# Shaping a minibinder for 4-carboxymuconolactone decarboxylase

The binder covers a mostly helical surface of 4-carboxymuconolactone decarboxylase from Pseudomonadota, where aliphatic and aromatic side chains lie alongside polar and positively charged ones. All structures and changes in binding described here are computed predictions, not measurements.

Target sequence: MTAWAWGFGWSDDAIDVTTRSLMNLAMIGALGQMHEWKIHCRAAMNANGVTKEQVRAAIHVVAIYCGVPRALECFRVAQEVMAEQAAN

Starting binder, 68 residues: SEEDELLAQLAEANVEHFAVRAALNATEPGDGDYDDLVERYFELQARLLDIFDRLWDVVEAAREAANQ

The two are predicted to dock like this:
Amino acid sequence: MTAWAWGFGWSDDAIDVTTRSLMNLAMIGALGQMHEWKIHCRAAMNANGVTKEQVRAAIHVVAIYCGVPRALECFRVAQEVMAEQAAN
Amino acid sequence: SEEDELLAQLAEANVEHFAVRAALNATEPGDGDYDDLVERYFELQARLLDIFDRLWDVVEAAREAANQ
């Protein structure tokens, strides 16, 4: 029996959903996939316990390692998501 | 505007950070420049964080004022 059949605990329990969402925002931001990034930003804040301050921190990581222009794309999308929530 | 000034500061810090990253990656522990480059590397990252956090505050404050 291999790790796939056993695989219920380690990947999920080792990194909680909030941390996994932050990792996803950094990775998707690095890839420049802004349509997916927007979907994940909404899910991170609405469902996965990610705070606005944590979104800012994830974008900072993108700025350091992927460059400021890529981080500004994420920043603009984050502002759109936050504006949607304020309008509701 | 304050937003434009912060964007210009981000662009400047980004260029300097890229140059320091390249220089650091070309050195080894024990080279004469290494410790200074490591210090500058983290200093520029702290500077990028500070400028970006101020940009967030400026943009959010402007949005909140527009909604009043």

At the start, the binder's first helix touches target Ile64, Val68 and Leu72, while its second meets target residues from Lys52 to Ala83. Each mutant is made from the best design so far and compared with it. Swaps always refer to the binder, as do residues not marked as the target's.

## 1. L10R and H17V

Problem: Does binding get worse or better with L10R and H17V?

Solution: Far worse, most likely. In the first helix, Leu10 grazes target Val68 and Leu72, and His17 rests against target Ile64. The mutant has no reliable placement on the target. A charge beside nonpolar residues or reduced packing at position 17 could be responsible.

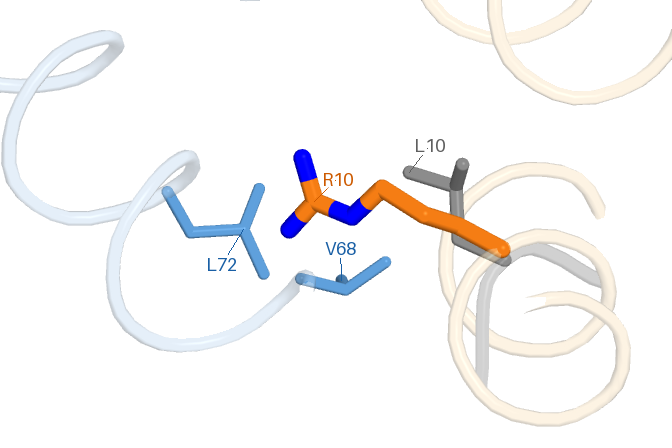
L10R is overlaid on the earlier pose near target Val68 and Leu72, with the old side chain gray, the new one orange and target residues blue. The close-ups each come from a single predicted structure, whose polar contacts are dashed; the text counts only contacts that most of the models share.

## 2. N14D and I51V

Problem: Are N14D and I51V harmful or helpful?

Solution: Helpful, the prediction says, and both carry forward. Like the asparagine before it, Asp14 touches target Val68 and hydrogen-bonds to its backbone. Position 51 makes no lasting target contact either way. A carboxylate may accept that bond more strongly, but the unchanged contacts leave the gain unexplained.

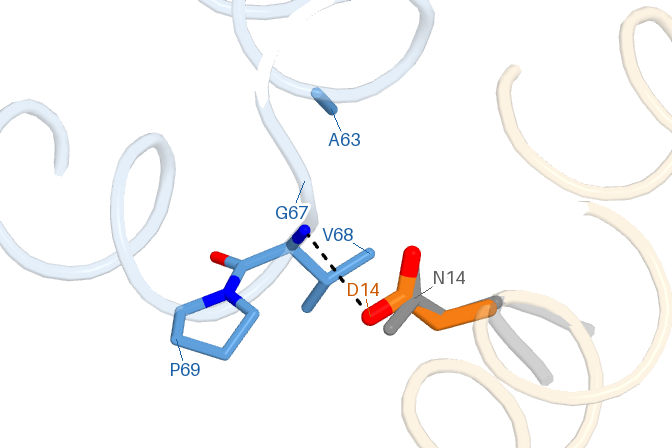
N14D is shown with target Ala63, Gly67, Val68 and Pro69.

## 3. F52V and E60I

Problem: Would F52V and E60I hurt how the binder sticks?

Solution: Yes, they are predicted to hurt badly. In the second helix, Phe52 nestles among target Ile59, His60, Ala63, Ala71, Leu72 and Phe75, and Glu60 forms a salt bridge with target Arg56. No trustworthy complex emerges. Valine probably underfills the ring's space, and isoleucine cannot pair with a charge.

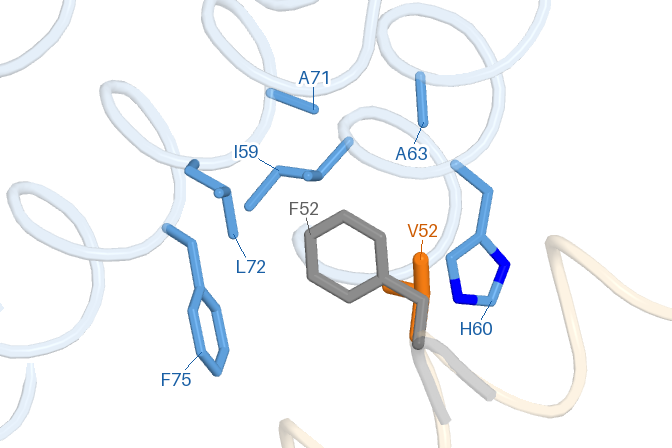
F52V is shown with target Ile59, His60, Leu72 and Phe75.

## 4. R21M and W56V

Problem: How should R21M with W56V rank against the best design so far?

Solution: Below it in predicted binding. Met21 loses arginine's hydrogen bond to the backbone of target Ile64. Val56 still touches target Arg56 and Phe75, but lacks tryptophan's reach to target Ile59, His60, Gln79 and Met82. New hydrogen bonds from Asp53 and Arg63 apparently cannot compensate.

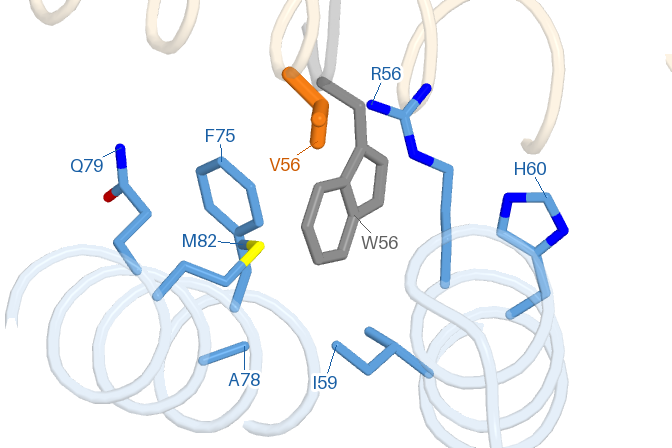
W56V is shown with target Arg56, Ile59, Phe75 and Met82.

## 5. F52V and W56I

Problem: Is F52V with W56I an improvement?

Solution: No, it is a large predicted step backward. Both original rings lie against target Ile59 and Phe75, and without them the binder cannot be placed with confidence. The replacements are still hydrophobic, which suggests that size and shape matter here.

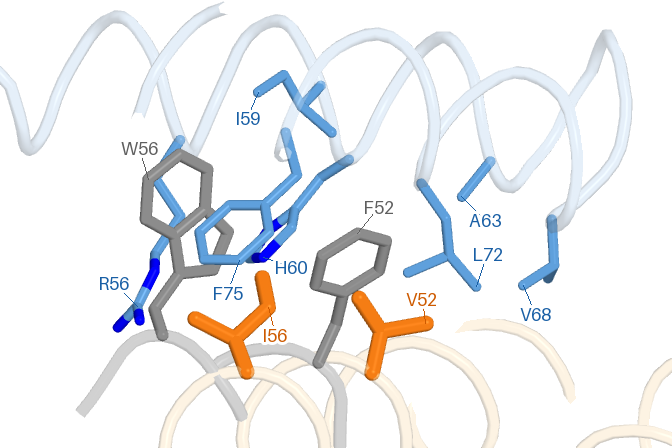
W56I and F52V are shown with target Arg56, Ile59, His60 and Phe75.

## 6. D35A and F52Q

Problem: Do D35A and F52Q make binding worse or better?

Solution: Much worse, by prediction, with no dependable bound structure. Asp35 has no regular contact with the target, so suspicion falls on Gln52, which offers a polar amide to the largely nonpolar patch around target Ile59 and Phe75.

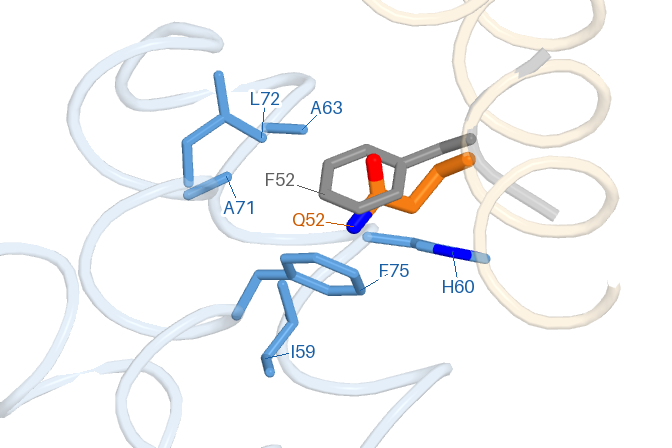
F52Q is overlaid on the earlier pose beside target Ile59, Ala63, Leu72 and Phe75.

## 7. A23E and Q45R

Problem: Is the pair A23E and Q45R harmful or helpful?

Solution: Very helpful to predicted binding, and both swaps are kept. Position 23 stays out of contact, while Arg45 leans on target Ile64 as glutamine does. Elsewhere, Asp53 gains packing on target Arg56 and a hydrogen bond to target His60, Glu60 pairs with target Lys52, and Phe52 leaves target Ala63 and Ala71. A subtle reseating may explain the gain, though neither swap is tested alone.

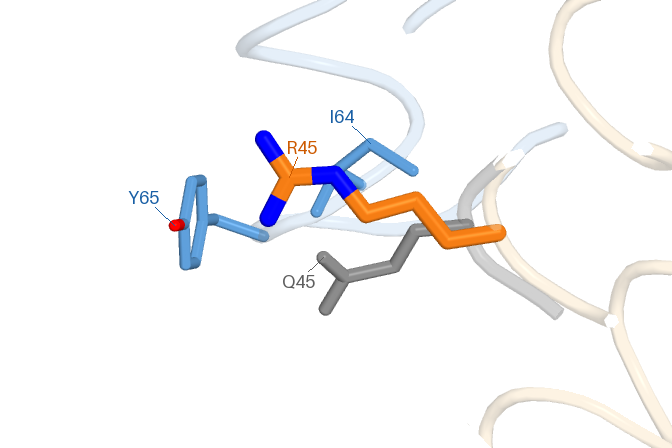
Q45R is shown with target Ile64 and Tyr65.

## 8. D57T and R63Y

Problem: Would D57T and R63Y weaken the binder's hold?

Solution: Yes, they are expected to. Thr57 gives up aspartate's salt bridge to target Arg56. Tyr63 touches target Gln79 and Ala83 but lacks arginine's hydrogen bond to that glutamine. Either missing polar interaction could account for the decline.

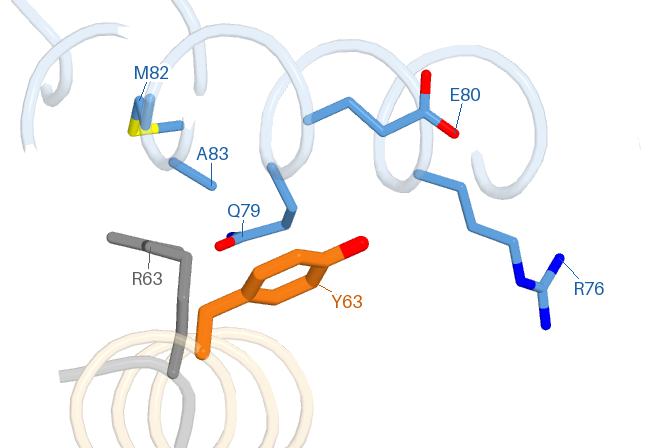
R63Y is shown with target Gln79, Glu80, Met82 and Ala83.

## 9. H17F and D53N

Problem: Where does H17F with D53N rank against the best design so far?

Solution: About level in predicted binding, so neither is adopted. Phe17 maintains the packing on target Ile64. Neutral Asn53 loses the salt bridge to target Arg56 but keeps the hydrogen bond to target His60. New contacts from Phe18 and Arg21 to target Tyr65 may offset that loss.

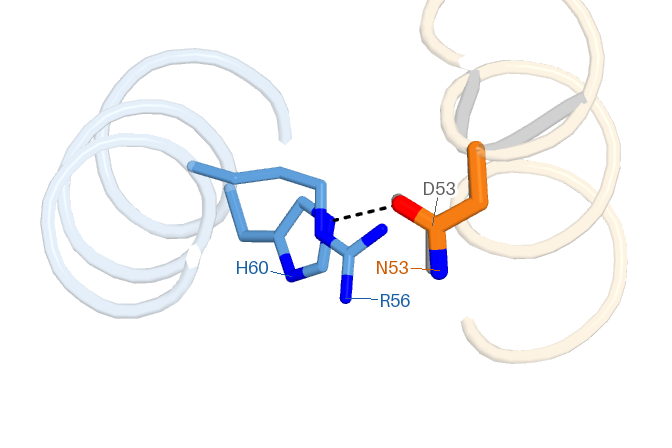
D53N is shown with target Arg56 and His60.

## 10. W56Y and R63S

Problem: Do W56Y and R63S improve on the best design so far?

Solution: No, predicted binding falls sharply. Tyr56 retains much of tryptophan's packing and hydrogen-bonds to the backbone of target Arg56, yet no longer reaches target Met82. Short Ser63 lets go of target Gln79 and Ala83. Together, the swaps seem to loosen this end of the interface.

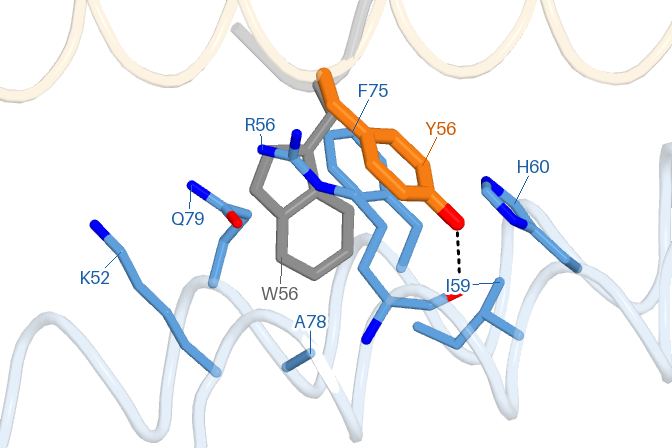
W56Y is shown with target Arg56, Ile59, His60 and Phe75.

## 11. E16V and R45K

Problem: Is binding worse or better with E16V and R45K?

Solution: Worse, most likely. Position 16 has no stable target contact before or after. Lys45 still meets target Ile64, and Leu48 joins it there. The contacts do not explain the drop, although lysine keeps arginine's charge without its broad, flat end group.

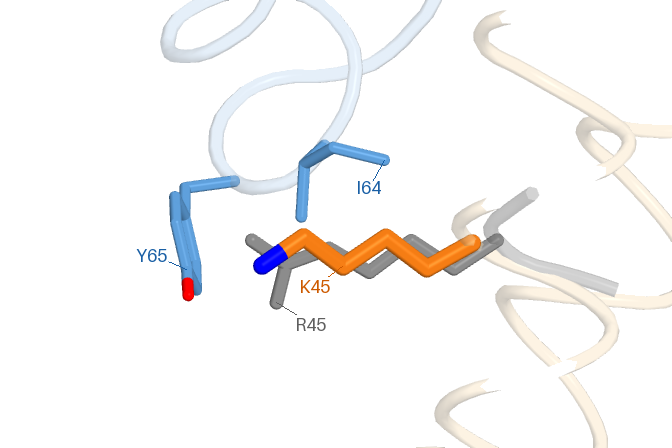
R45K is shown with target Ile64 and Tyr65.

## 12. R21H and R45K

Problem: Does R21H with R45K harm or help?

Solution: It harms predicted binding. Arg21 only brushes target Ile64 and Tyr65, and His21 makes no consistent contact here. Lys45 again stays on target Ile64. Because this mutant and the previous one share R45K, that swap is the likelier cause.

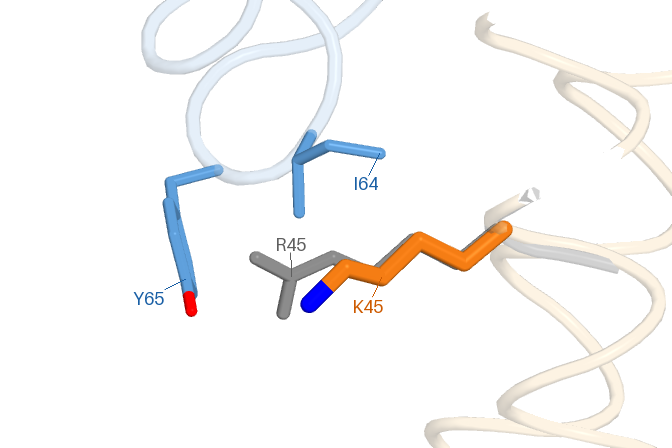
R45K appears beside target Ile64 and Tyr65.

## 13. R45Q and F52Q

Problem: Would R45Q and F52Q hurt binding?

Solution: Yes, the predicted damage is severe, and the binder's position becomes uncertain. Arg45, beside target Ile64, reverts to glutamine, and the ring against target Arg56, Ile59, His60 and Phe75 disappears. The starting design docks with Gln45, so F52Q probably explains the lost placement.

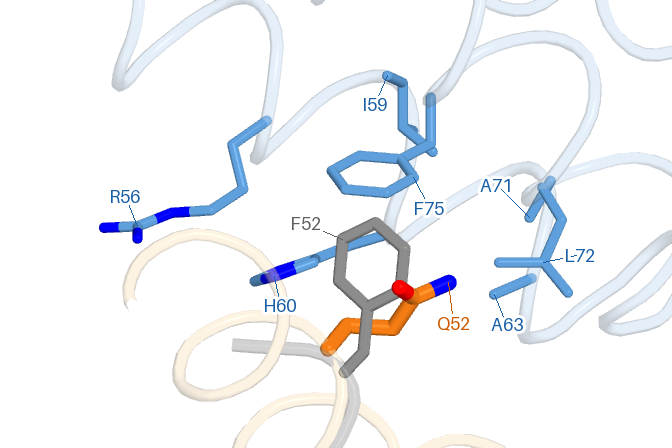
F52Q is overlaid on the earlier pose with target Arg56, Ile59, His60 and Phe75.

## 14. D14F and F52W

Problem: How does D14F with F52W compare with the best design so far?

Solution: Far below it in predicted binding, with no convincing docked arrangement. A phenylalanine side chain cannot supply Asp14's hydrogen bond to the backbone of target Val68, and tryptophan may crowd the space by target Ile59 and Phe75. These effects cannot be separated.

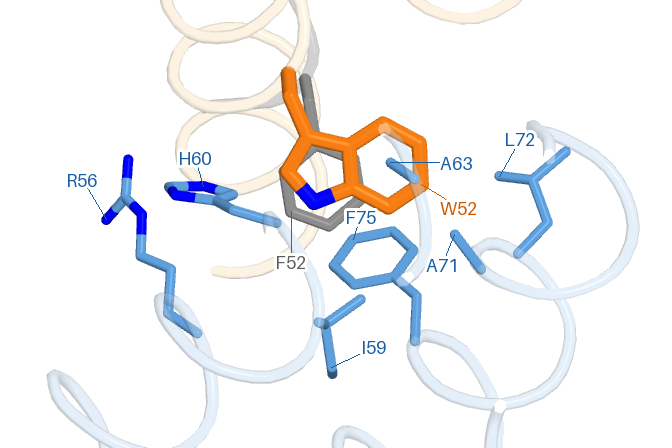
F52W is shown with target Ile59, His60, Ala63 and Phe75.

## 15. E16V and R21H

Problem: Is E16V with R21H an improvement?

Solution: Yes, a predicted improvement, and both carry forward. Val16 remains off the interface, while His21 now settles against target Tyr65, which arginine only skims. Packing between the rings may help. Each swap fares worse when paired with R45K, strengthening the inference that lysine causes those earlier setbacks.

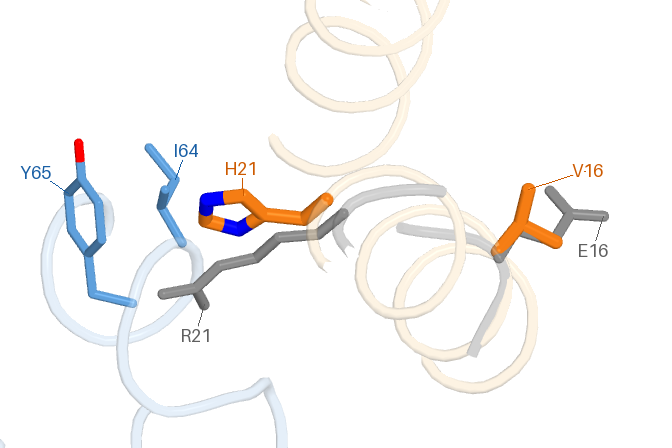
R21H and E16V are shown with target Ile64 and Tyr65.

## 16. D4E and E39R

Problem: Does binding get worse or better with D4E and E39R?

Solution: Most likely neither, and the swaps are not kept. Neither position engages the target steadily before or after, which may be why even a charge reversal has little effect.

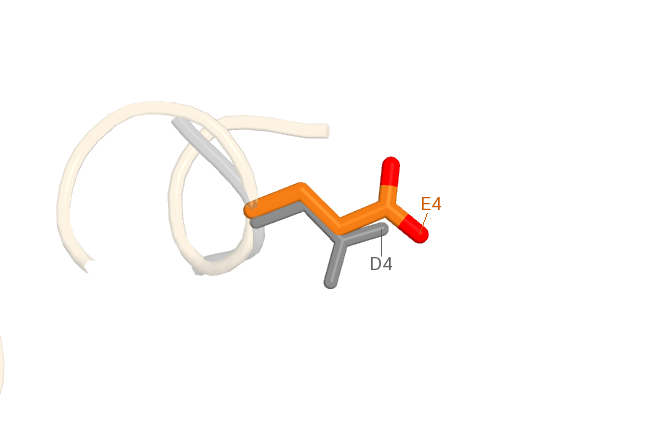
D4E is shown with no target residue near enough to draw.

## 17. H21W and R63W

Problem: Are H21W and R63W harmful or helpful?

Solution: Harmful, according to the prediction. Trp21 loses histidine's contact with target Tyr65, while Trp63 merely preserves the contact with target Ala83. The larger ring may fit poorly at position 21, though losing the charge at position 63 could also matter.

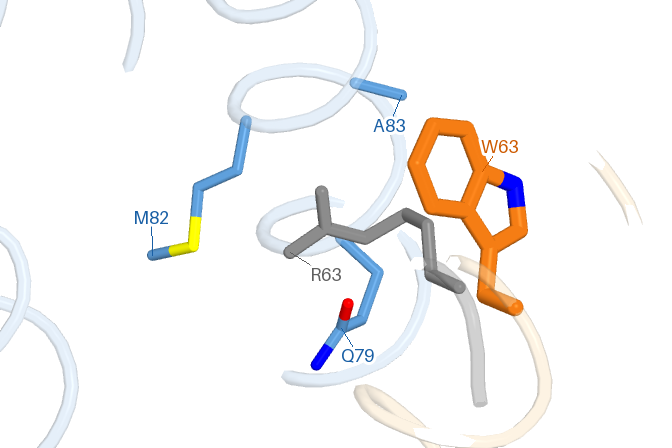
R63W is shown with target Gln79, Met82 and Ala83.

## 18. F52Y and V59Q

Problem: Would F52Y and V59Q hurt how the binder sticks?

Solution: Yes, they are predicted to hurt greatly. Tyr52 keeps phenylalanine's partners and adds a hydrogen bond to the backbone of target Arg56. However, Gln59 loses target Gln79, Trp56 loses target Ile59, Leu48 loses target Val68, and Arg63 approaches the like charge of target Lys52. The added hydroxyl or the longer, polar glutamine may disturb the fit.

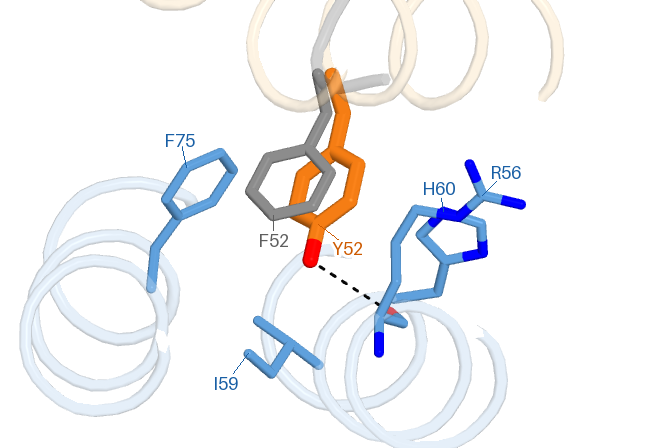
F52Y is shown with target Arg56, Ile59, His60 and Phe75.

## What this target wants

The best design overall comes from mutant 15. It carries N14D, E16V, R21H, A23E, Q45R and I51V, has a confidently modelled interface, and is predicted to bind far better than the start.

Final sequence: SEEDELLAQLAEADVVHFAVHAELNATEPGDGDYDDLVERYFELRARLLDVFDRLWDVVEAAREAANQ

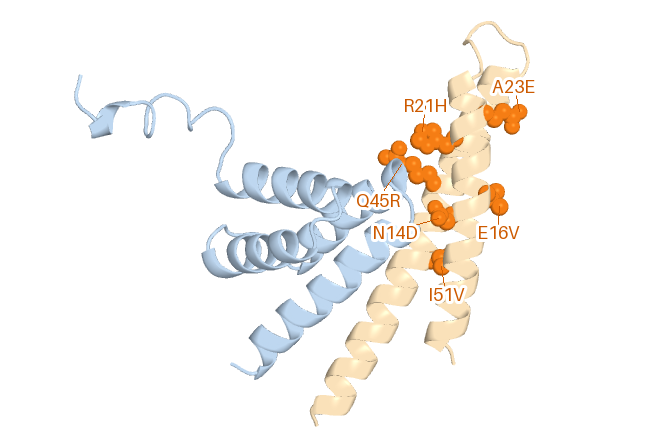
The whole final complex shows the target in pale blue and the binder in pale orange, with side chains that differ from the start as orange spheres.

The predictions favor an aromatic core on the binder's second helix: Phe52 against target Ile59, His60 and Phe75, and Trp56 reaching to target Met82. Nonpolar Leu55 and Val59 add to the cover over target Phe75.

Beside that core, they favor acidic side chains facing positive ones, with Asp57 at target Arg56 and Glu60 at target Lys52. Position 53 hydrogen-bonds to target His60 and appears to tolerate asparagine, at least alongside H17F. Arginine is preferred at position 45, by target Ile64, and at position 63, by target Ala83. On the first helix, the favored design has Asp14 bonded to the backbone of target Val68, a ring at position 17 on target Ile64, and His21 on target Tyr65.

The predictions argue most strongly against replacing Phe52, since every mutant with valine, glutamine, tryptophan or tyrosine there fares far worse. They also discourage shrinking Trp56, using lysine at position 45, and assuming that a bigger ring will pack better. Because all swaps come in pairs, these preferences for individual positions remain inferences.